# Nanobody variants against an MmcQ/YjbR family protein

The target is an MmcQ/YjbR family DNA-binding protein from Rhizobiaceae.

Target sequence: MRTEDLEKRALGLPGAVESAHFGKRDFRVGNRIFMSLPEAGRAVVKFTPDQQKLFLETEPGVCAAVPGGWGLKGWTSVYFADADEDIIGHVMDTAWRNVAPKTLIKTTAGD

Starting nanobody, numbered sequentially along the chain: QVQLVESGGGLVQAGGSLRLSCAVSGRTFSKYTMGWFRQAPGKEREFVAGISWSGRETYVADSAKGRFTISRDNAKNSVYLQMDSLKPEDTALYYCAAAEGDEFAGILNPDEYDYWGQGTQVTVSS

Modelled complex:
């Protein structure tokens, strides 16, 4: 998956905007970061610890915990260049849902 | 166990300056990414500035860019927020917060910070 395609998919999520922190690109909803691009070919996304555990077990060639305290909270590296687009889409939707405002989640969920 | 104590708040005229300090006690200060947040009445707590555990990288929110500077002194276990060109809109309770680990992943997200101070009031009069 190319970086350009990753960007388009992230910005297609409800309320998503692009910005930067420490000179690194990030993607936000409700003024919270759900994904960042610290370097070429690697994204960092917000999972819960349980979600991270599951992705590490099911997608070990794609997902790895960020080192240290951030990783312990569920922040996860995603190596998207050679990953299946459907997997990356699911990863991104999961991360977005973890930080999006409740009202925005309710209007998109159709529950 | 980590404790954070903010100081340096007060009443200041618009256009004035304040320097906030955050003293950090307990475990090794150099393990923490540090952030300043603020909360005005009736509003959500918002990110103001953050600094990596090494002090090499800083980030300041757009609303404070060019006016506020964050720094740290690892020898004194302290973090500072220099606030210049203060505006009435900067009036808020200012919190220091600490998170264990490297920077980047969630510096803006208050839920990612493990330890919080009680806050210091900054009031900017017109």
């Amino acid at each position: 998956m190319r970086t350009e395609d990753l960007e388009k998919r992230a910005l297609g999520l409800p309320g998503a905007v692009e910005s930067a922190h420490f000179g690194k690109r990030d993607f936000r909803v409700g003024n919270r970061i759900f994904m960042s691009l610290p370097e070429a070919g690697r994204a960092v996304v917000k999972f819960t610890p349980d979600q991270q555990k599951l992705f590490l077990e099911t997608e070990p060639g794609v997902c790895a915990a960020v080192p240290g305290g951030w990783g312990l909270k569920g922040w996860t590296s995603v190596y998207f260049a050679d990953a299946d687009e459907d997997i990356i889409g699911h990863v991104m939707d999961t991360a977005w849902r973890n930080v999006a405002p409740k009202t925005l989640i309710k209007t998109t969920a159709g529950d | 166990q980590v404790q954070l104590v903010e100081s340096g708040g007060g009443l200041v005229q618009a256009g004035g300056s304040l320097r906030l300090s955050c003293a950090v006690s307990g475990r090794t200060f150099s393990k923490y990414t540090m952030g300043w947040f603020r909360q005005a009445p009736g509003k959500e707590r918002e990110f103001v500035a953050g600094i990596s555990w090494s002090g090499r990288e800083t980030y300041v929110a757009d609303s404070a860019k060019g006016r506020f500077t964050i720094s740290r002194d690892n020898a004194k276990n302290s973090v500072y927020l220099q606030m210049d060109s203060l505006k009435p809109e900067d009036t808020a309770l200012y919190y220091c917060a600490a998170a264990e680990g490297d920077e980047f992943a969630g510096i803006l997200n208050p839920d990612e910070y493990d330890y919080w101070g009680q806050g210091t009031q900054v009031t900017v009069s017109s």

All structures and effects on binding are computed estimates that have not been tested by experiment.

1. T58E, in CDR2, is predicted to leave binding essentially unchanged. Threonine and glutamate both only graze the target's Phe22, so the added charge appears to find no partner. The starting design remains the running best.

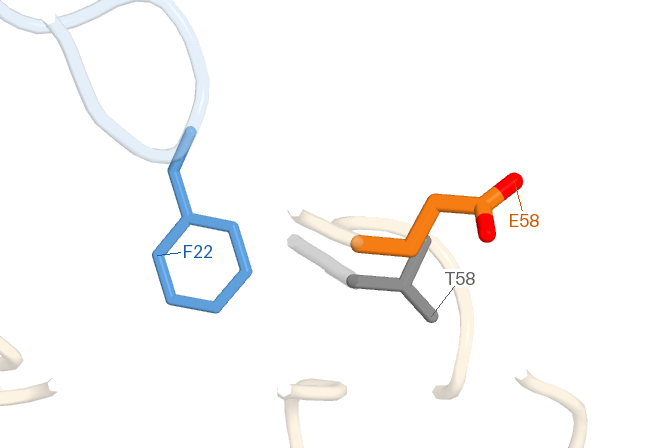
T58E near Phe22, with the old side chain in gray, the new one in orange and target residues in blue. Here and below, any dashes link polar atoms that lie close in one sampled model; some don't hold up in repeat predictions, and the text doesn't count them.

2. N109L, E112Y and D114W, all in CDR3, are together predicted to weaken binding. The variant cannot be placed reliably on the target and is dropped. In the running best, Asn109 hydrogen-bonds to the backbone of target Ile33, Glu112 pairs with target Lys46 and hydrogen-bonds to Trp75, and Asp114 pairs with target Lys73. Removing these polar side chains at once is a plausible cause.

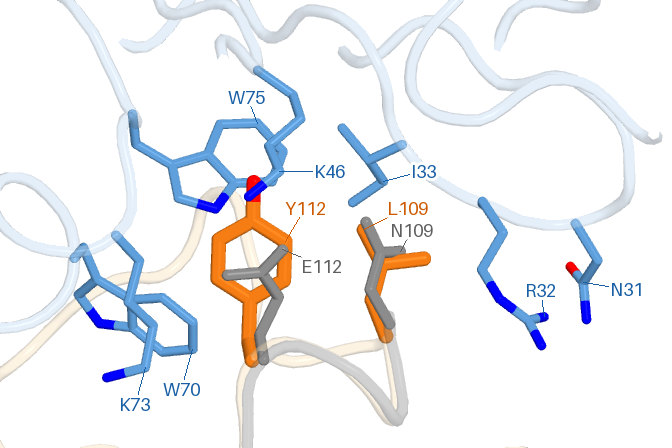
E112Y and N109L, laid onto the earlier design's pose, with target Arg32, Ile33, Lys46 and Trp75.

3. A105Y, in CDR3, is predicted to strengthen binding. Alanine reaches only the target's Trp75, whereas tyrosine also meets Val44, Val66 and Trp70. The ring probably fills a hydrophobic patch left open by the methyl group, outweighing a lost contact between binder Ala99 and Trp70. This variant becomes the running best.

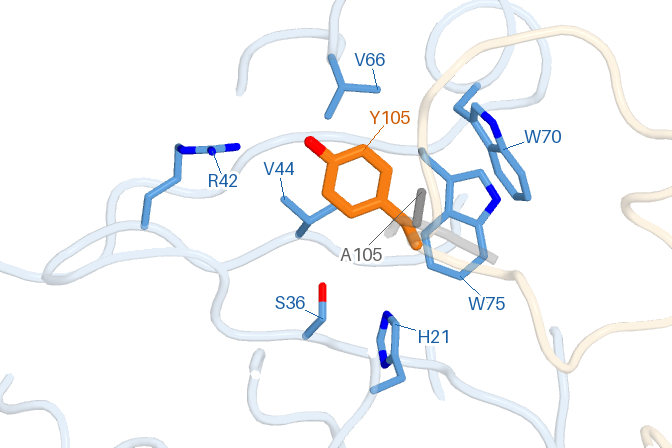
A105Y with target Val44, Val66, Trp70 and Trp75.

4. Combining Y59R in CDR2 with F104Y and Y105L in CDR3 weakens predicted binding greatly. No dependable pose emerges, and the edits are discarded. Binder Tyr59 and Phe104 had both rested against target His21 and Phe22, with Tyr59 also hydrogen-bonding to Arg28 and the Ala20 backbone. Arginine might be repelled by Arg28, and leucine might fill the hydrophobic patch less well, but the effects cannot be separated.

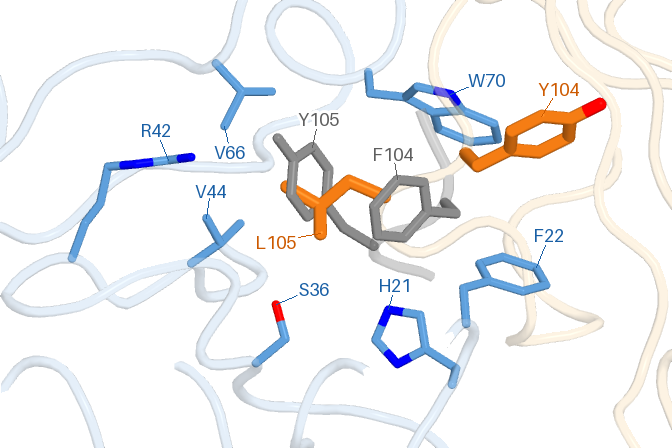
Y105L and F104Y with target His21, Phe22, Val44, Val66 and Trp70.

5. With E103W in CDR3, predicted binding stays about the same. Glutamate contacts the target's Trp70 and hydrogen-bonds to it through the backbone, while tryptophan keeps the contact without the bond. The larger ring seems to offer no net gain, and the running best stands.

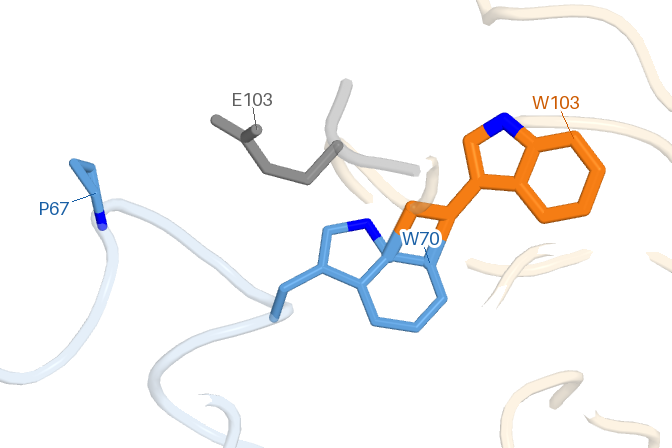
E103W with target Pro67 and Trp70.

6. Y59S, E103W and F104G are jointly predicted to strengthen binding, giving a new running best. Ser59 stays against target His21 and Phe22 but gives up the tyrosine's hydrogen bonds. Gly104 keeps only the backbone hydrogen bond to His21, and Trp103 now lies against target Lys24. Elsewhere, binder Thr33 and Ala99 gain contact with Trp70, and Ser52 with Phe22. Removing bulk at 59 and 104 may let the loops settle closer, although no single edit can be credited.

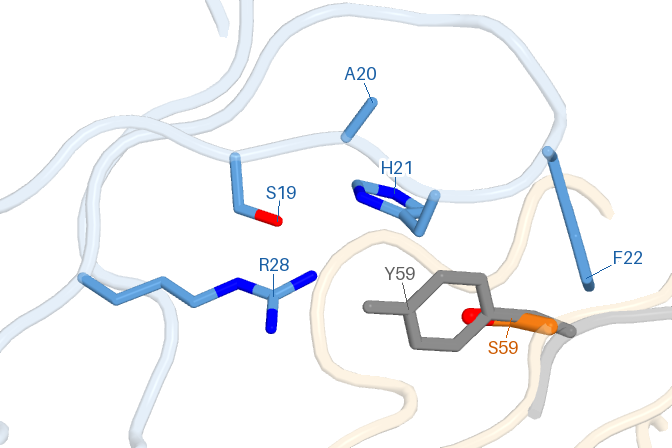
Y59S with target Ala20, His21, Phe22 and Arg28.

7. G104P is predicted to weaken binding and is not kept. Proline preserves the backbone hydrogen bond to target His21 and adds contact with Phe22, but binder Thr33 loses touch with Trp70. The ring may crowd or constrain this part of CDR3.

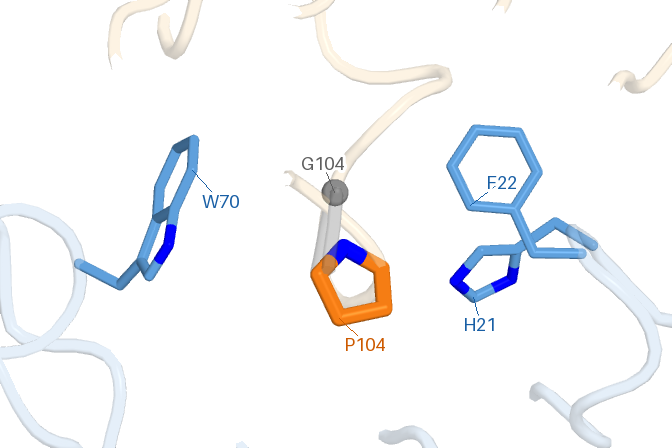
G104P with target His21, Phe22 and Trp70.

8. L108A, in CDR3, improves predicted binding and is carried forward. Leucine touches target Arg28 and Ile33, while alanine touches only Ile33, and binder Trp103 also loses its contact with Lys24. These losses do not explain the gain, though a bulky nonpolar group may sit poorly beside the charged Arg28.

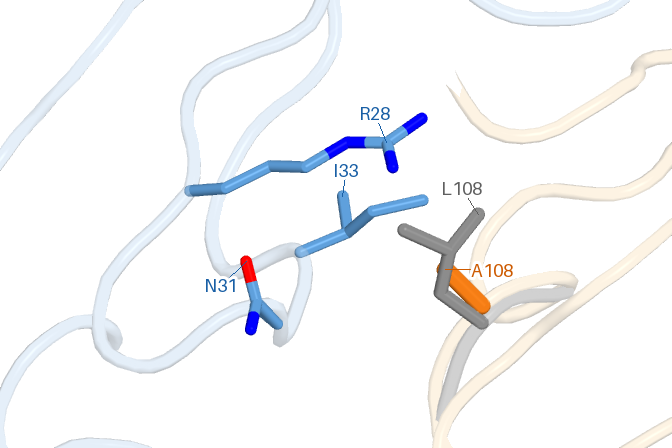
L108A with target Arg28, Asn31 and Ile33.

9. For G104A, the prediction is weaker binding, so glycine stays. Alanine retains the backbone hydrogen bond to target His21 and, like proline, adds contact with Phe22. That even a methyl group is unfavorable suggests that this loop now needs the small size or backbone freedom of glycine.

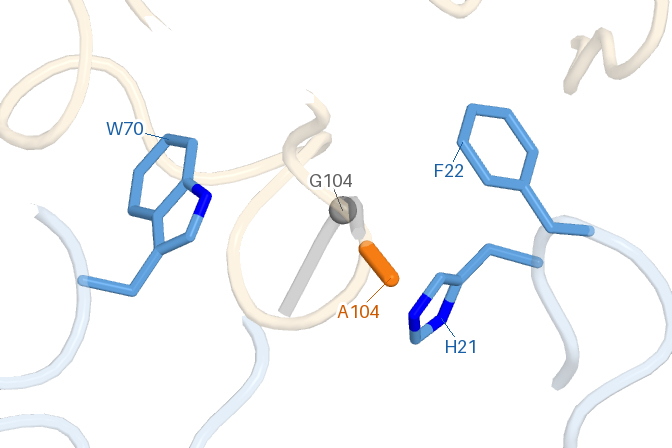
G104A with target His21, Phe22 and Trp70.

10. G104E is predicted to weaken binding sharply and is rejected. The backbone hydrogen bond to target His21 persists, and glutamate gains no contact. The contacts alone do not account for the loss, but an unpaired charge could add to the cost of replacing glycine.

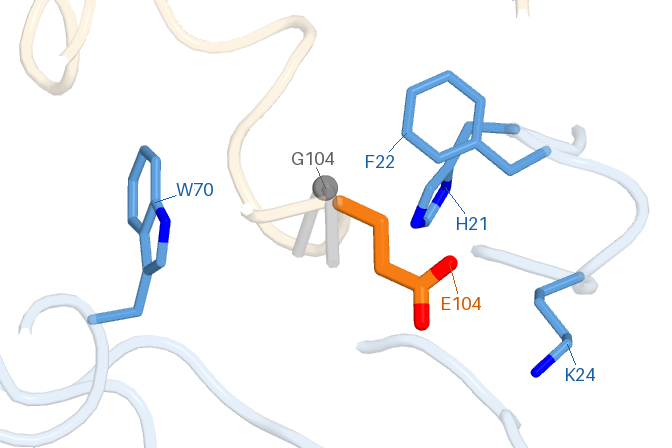
G104E with target His21, Phe22, Lys24 and Trp70.

11. A large loss of binding is predicted for T33I in CDR1 with E112M in CDR3, and neither is kept. Binder residue 33 touches the target only lightly before and after. Met112 lies against target Trp70, Lys73 and Trp75 and makes a backbone hydrogen bond to Lys73, but it lacks glutamate's salt bridge to Lys46 and hydrogen bond to Trp75. Binder Ser59 leaves Phe22, while Phe47, Tyr105 and Asn109 find new partners. This suggests a shifted pose, possibly caused by the loss of polar anchoring at 112.

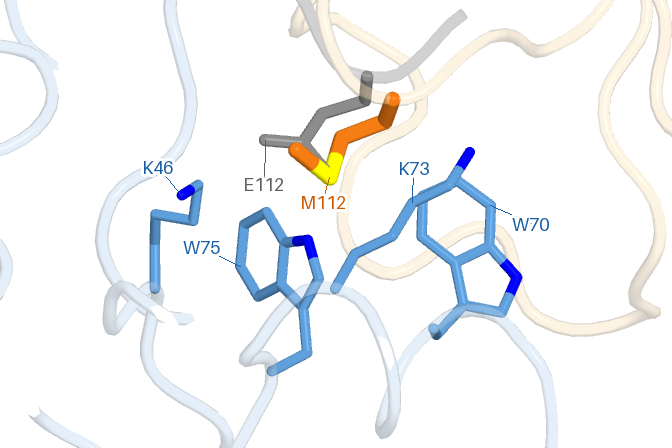
E112M with target Lys46, Trp70, Lys73 and Trp75.

12. G106N and D114R, both in CDR3, are predicted to weaken binding severely. The variant has no reliable placement and is set aside. Gly106 had only brushed target Trp70 and Trp75, where asparagine may not fit. Arginine at 114 replaces the salt-bridge partner of target Lys73 with a like charge, which could also contribute.

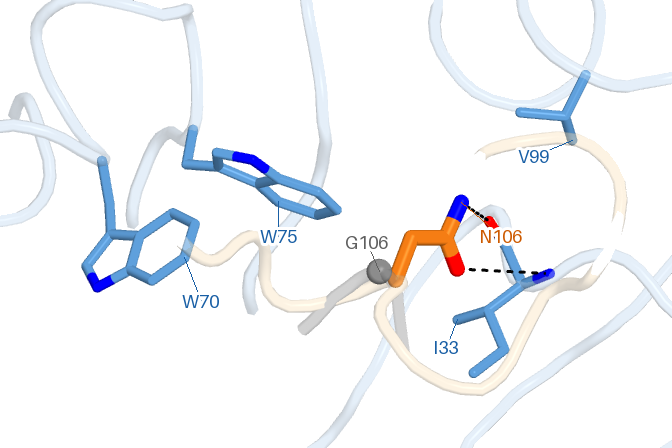
G106N with target Ile33, Trp70, Trp75 and Val99.

13. With T58S and S59F in CDR2 and E100D in CDR3, predicted binding falls steeply, leaving the running best unchanged. Binder residues 58 and 100 remain marginal, near target Phe22 and the helical Gly69, Trp70 and Lys73, respectively. Phe59 adds target Ala20 to the contacts with His21 and Phe22, while binder Ser52 loses Phe22. Renewed bulk at 59 may displace CDR2, though that edit is not tested alone.

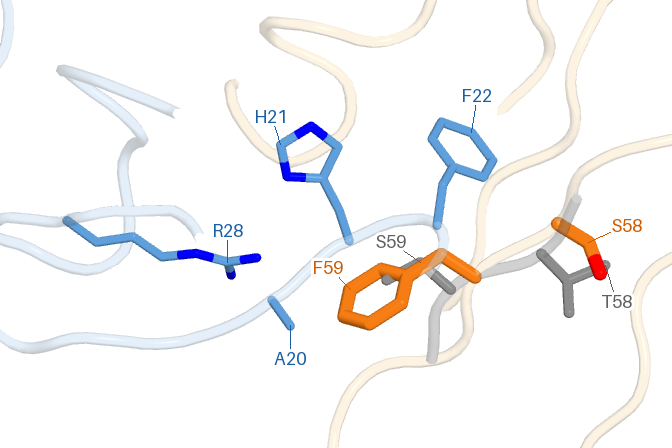
S59F and T58S with target Ala20, His21, Phe22 and Arg28.

14. G104E, I107F and N109Y, in CDR3, are predicted to weaken binding greatly and are discarded. Modeling yields no trustworthy pose. Ile107 had rested against target His21 and Phe22, and Asn109 against Arg32 and Ile33. Because G104E alone already brings a large predicted loss, the variant says little about the aromatic edits.

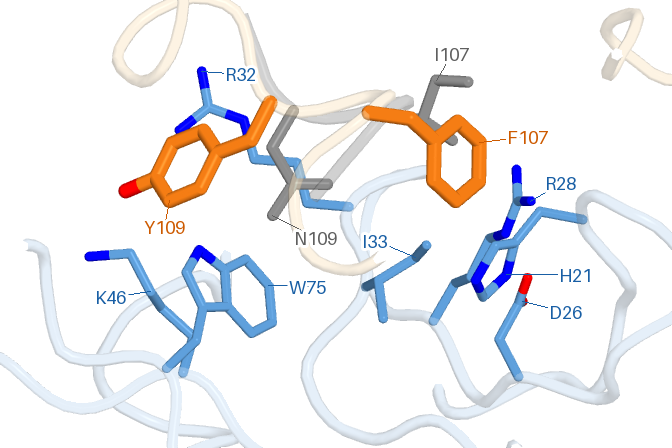
N109Y and I107F with target His21, Arg28, Arg32 and Ile33.

15. D102E and E112Q, both in CDR3, strengthen predicted binding and form the new running best. Glu102 only skims target Trp70, without the backbone hydrogen bond of Asp102, and binder Trp103 gains contact with Phe22. Gln112 loses the Lys46 salt bridge and the Trp70 contact, yet stays against Lys46 and hydrogen-bonded to Trp75. The comparison with methionine suggests that hydrogen bonding matters more here than charge, although both edits have companions.

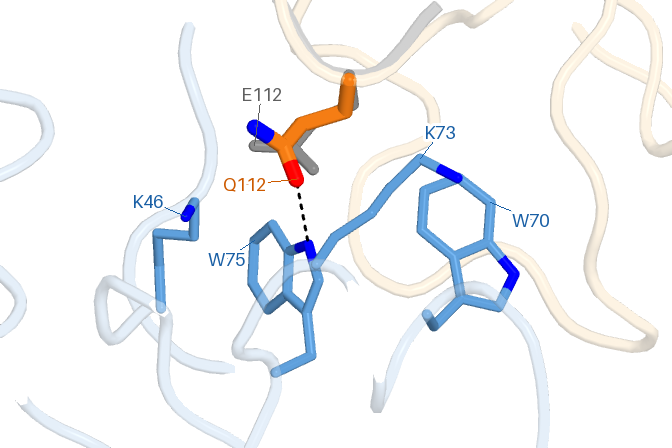
E112Q with target Lys46, Trp70, Lys73 and Trp75.

16. T58W in CDR2, with E102Y and N109W in CDR3, is predicted to weaken binding markedly. The pose is uncertain, and the edits are not kept. Binder Thr58 and Glu102 had been peripheral, whereas Asn109 lay against target Arg32 and hydrogen-bonded to the Ile33 backbone. Tryptophan probably cannot reproduce that fit, but any of the added rings could interfere.

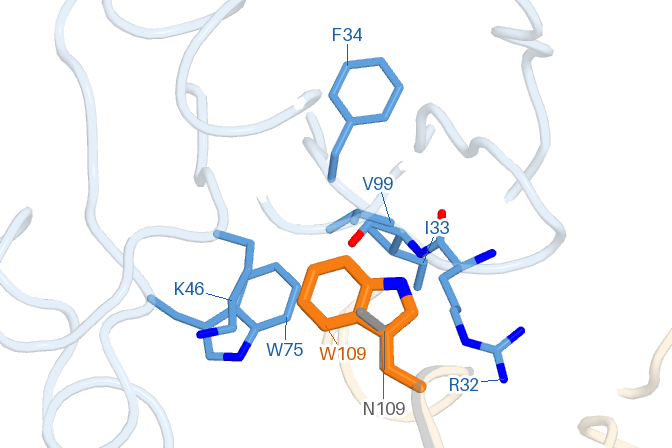
N109W, laid onto the earlier design's pose, with target Arg32, Ile33, Lys46 and Trp75.

The overall best is variant 15, which carries Y59S, D102E, E103W, F104G, A105Y, L108A and E112Q. It is predicted to bind far more strongly than the starting design, and its interface is modeled with confidence.

Final sequence: QVQLVESGGGLVQAGGSLRLSCAVSGRTFSKYTMGWFRQAPGKEREFVAGISWSGRETSVADSAKGRFTISRDNAKNSVYLQMDSLKPEDTALYYCAAAEGEWGYGIANPDQYDYWGQGTQVTVSS

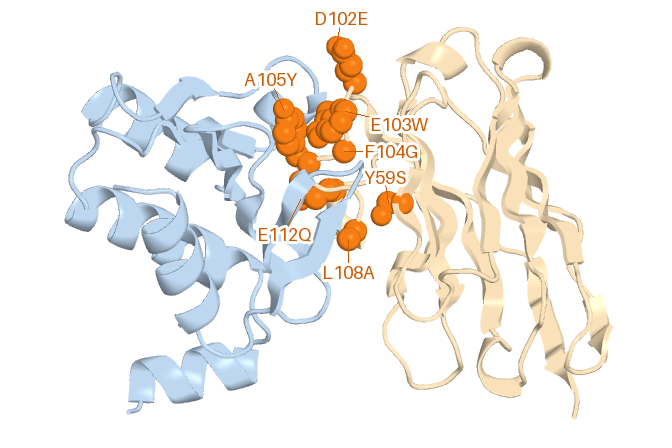
The final complex, with the target in pale blue, the binder in pale orange and side chains that differ from the start as orange spheres.

The predictions favor a binder whose CDR3 places an aromatic side chain, Tyr105, in the target patch formed by Val44, Val66, Trp70 and Trp75. Nearby, they favor small residues: Gly104, hydrogen-bonded through its backbone to target His21, and Ala108 against Ile33. Single edits support each of these choices. Serine at 59, which joins binder Ser52, Glu57, Trp103 and Ile107 around target Phe22, is supported only in combination.

Polar groups complete the modeled interface. Binder Asn109 hydrogen-bonds to the target's Ile33 backbone and Gln112 to Trp75, while Asp114 pairs with Lys73 and framework Glu44 with Arg32. The predictions argue against replacing Gly104, especially with glutamate. More tentatively, since these edits come only in groups, they disfavor renewed bulk at 59, hydrophobic or aromatic replacements at 109 and 112, and loss of the acid at 114.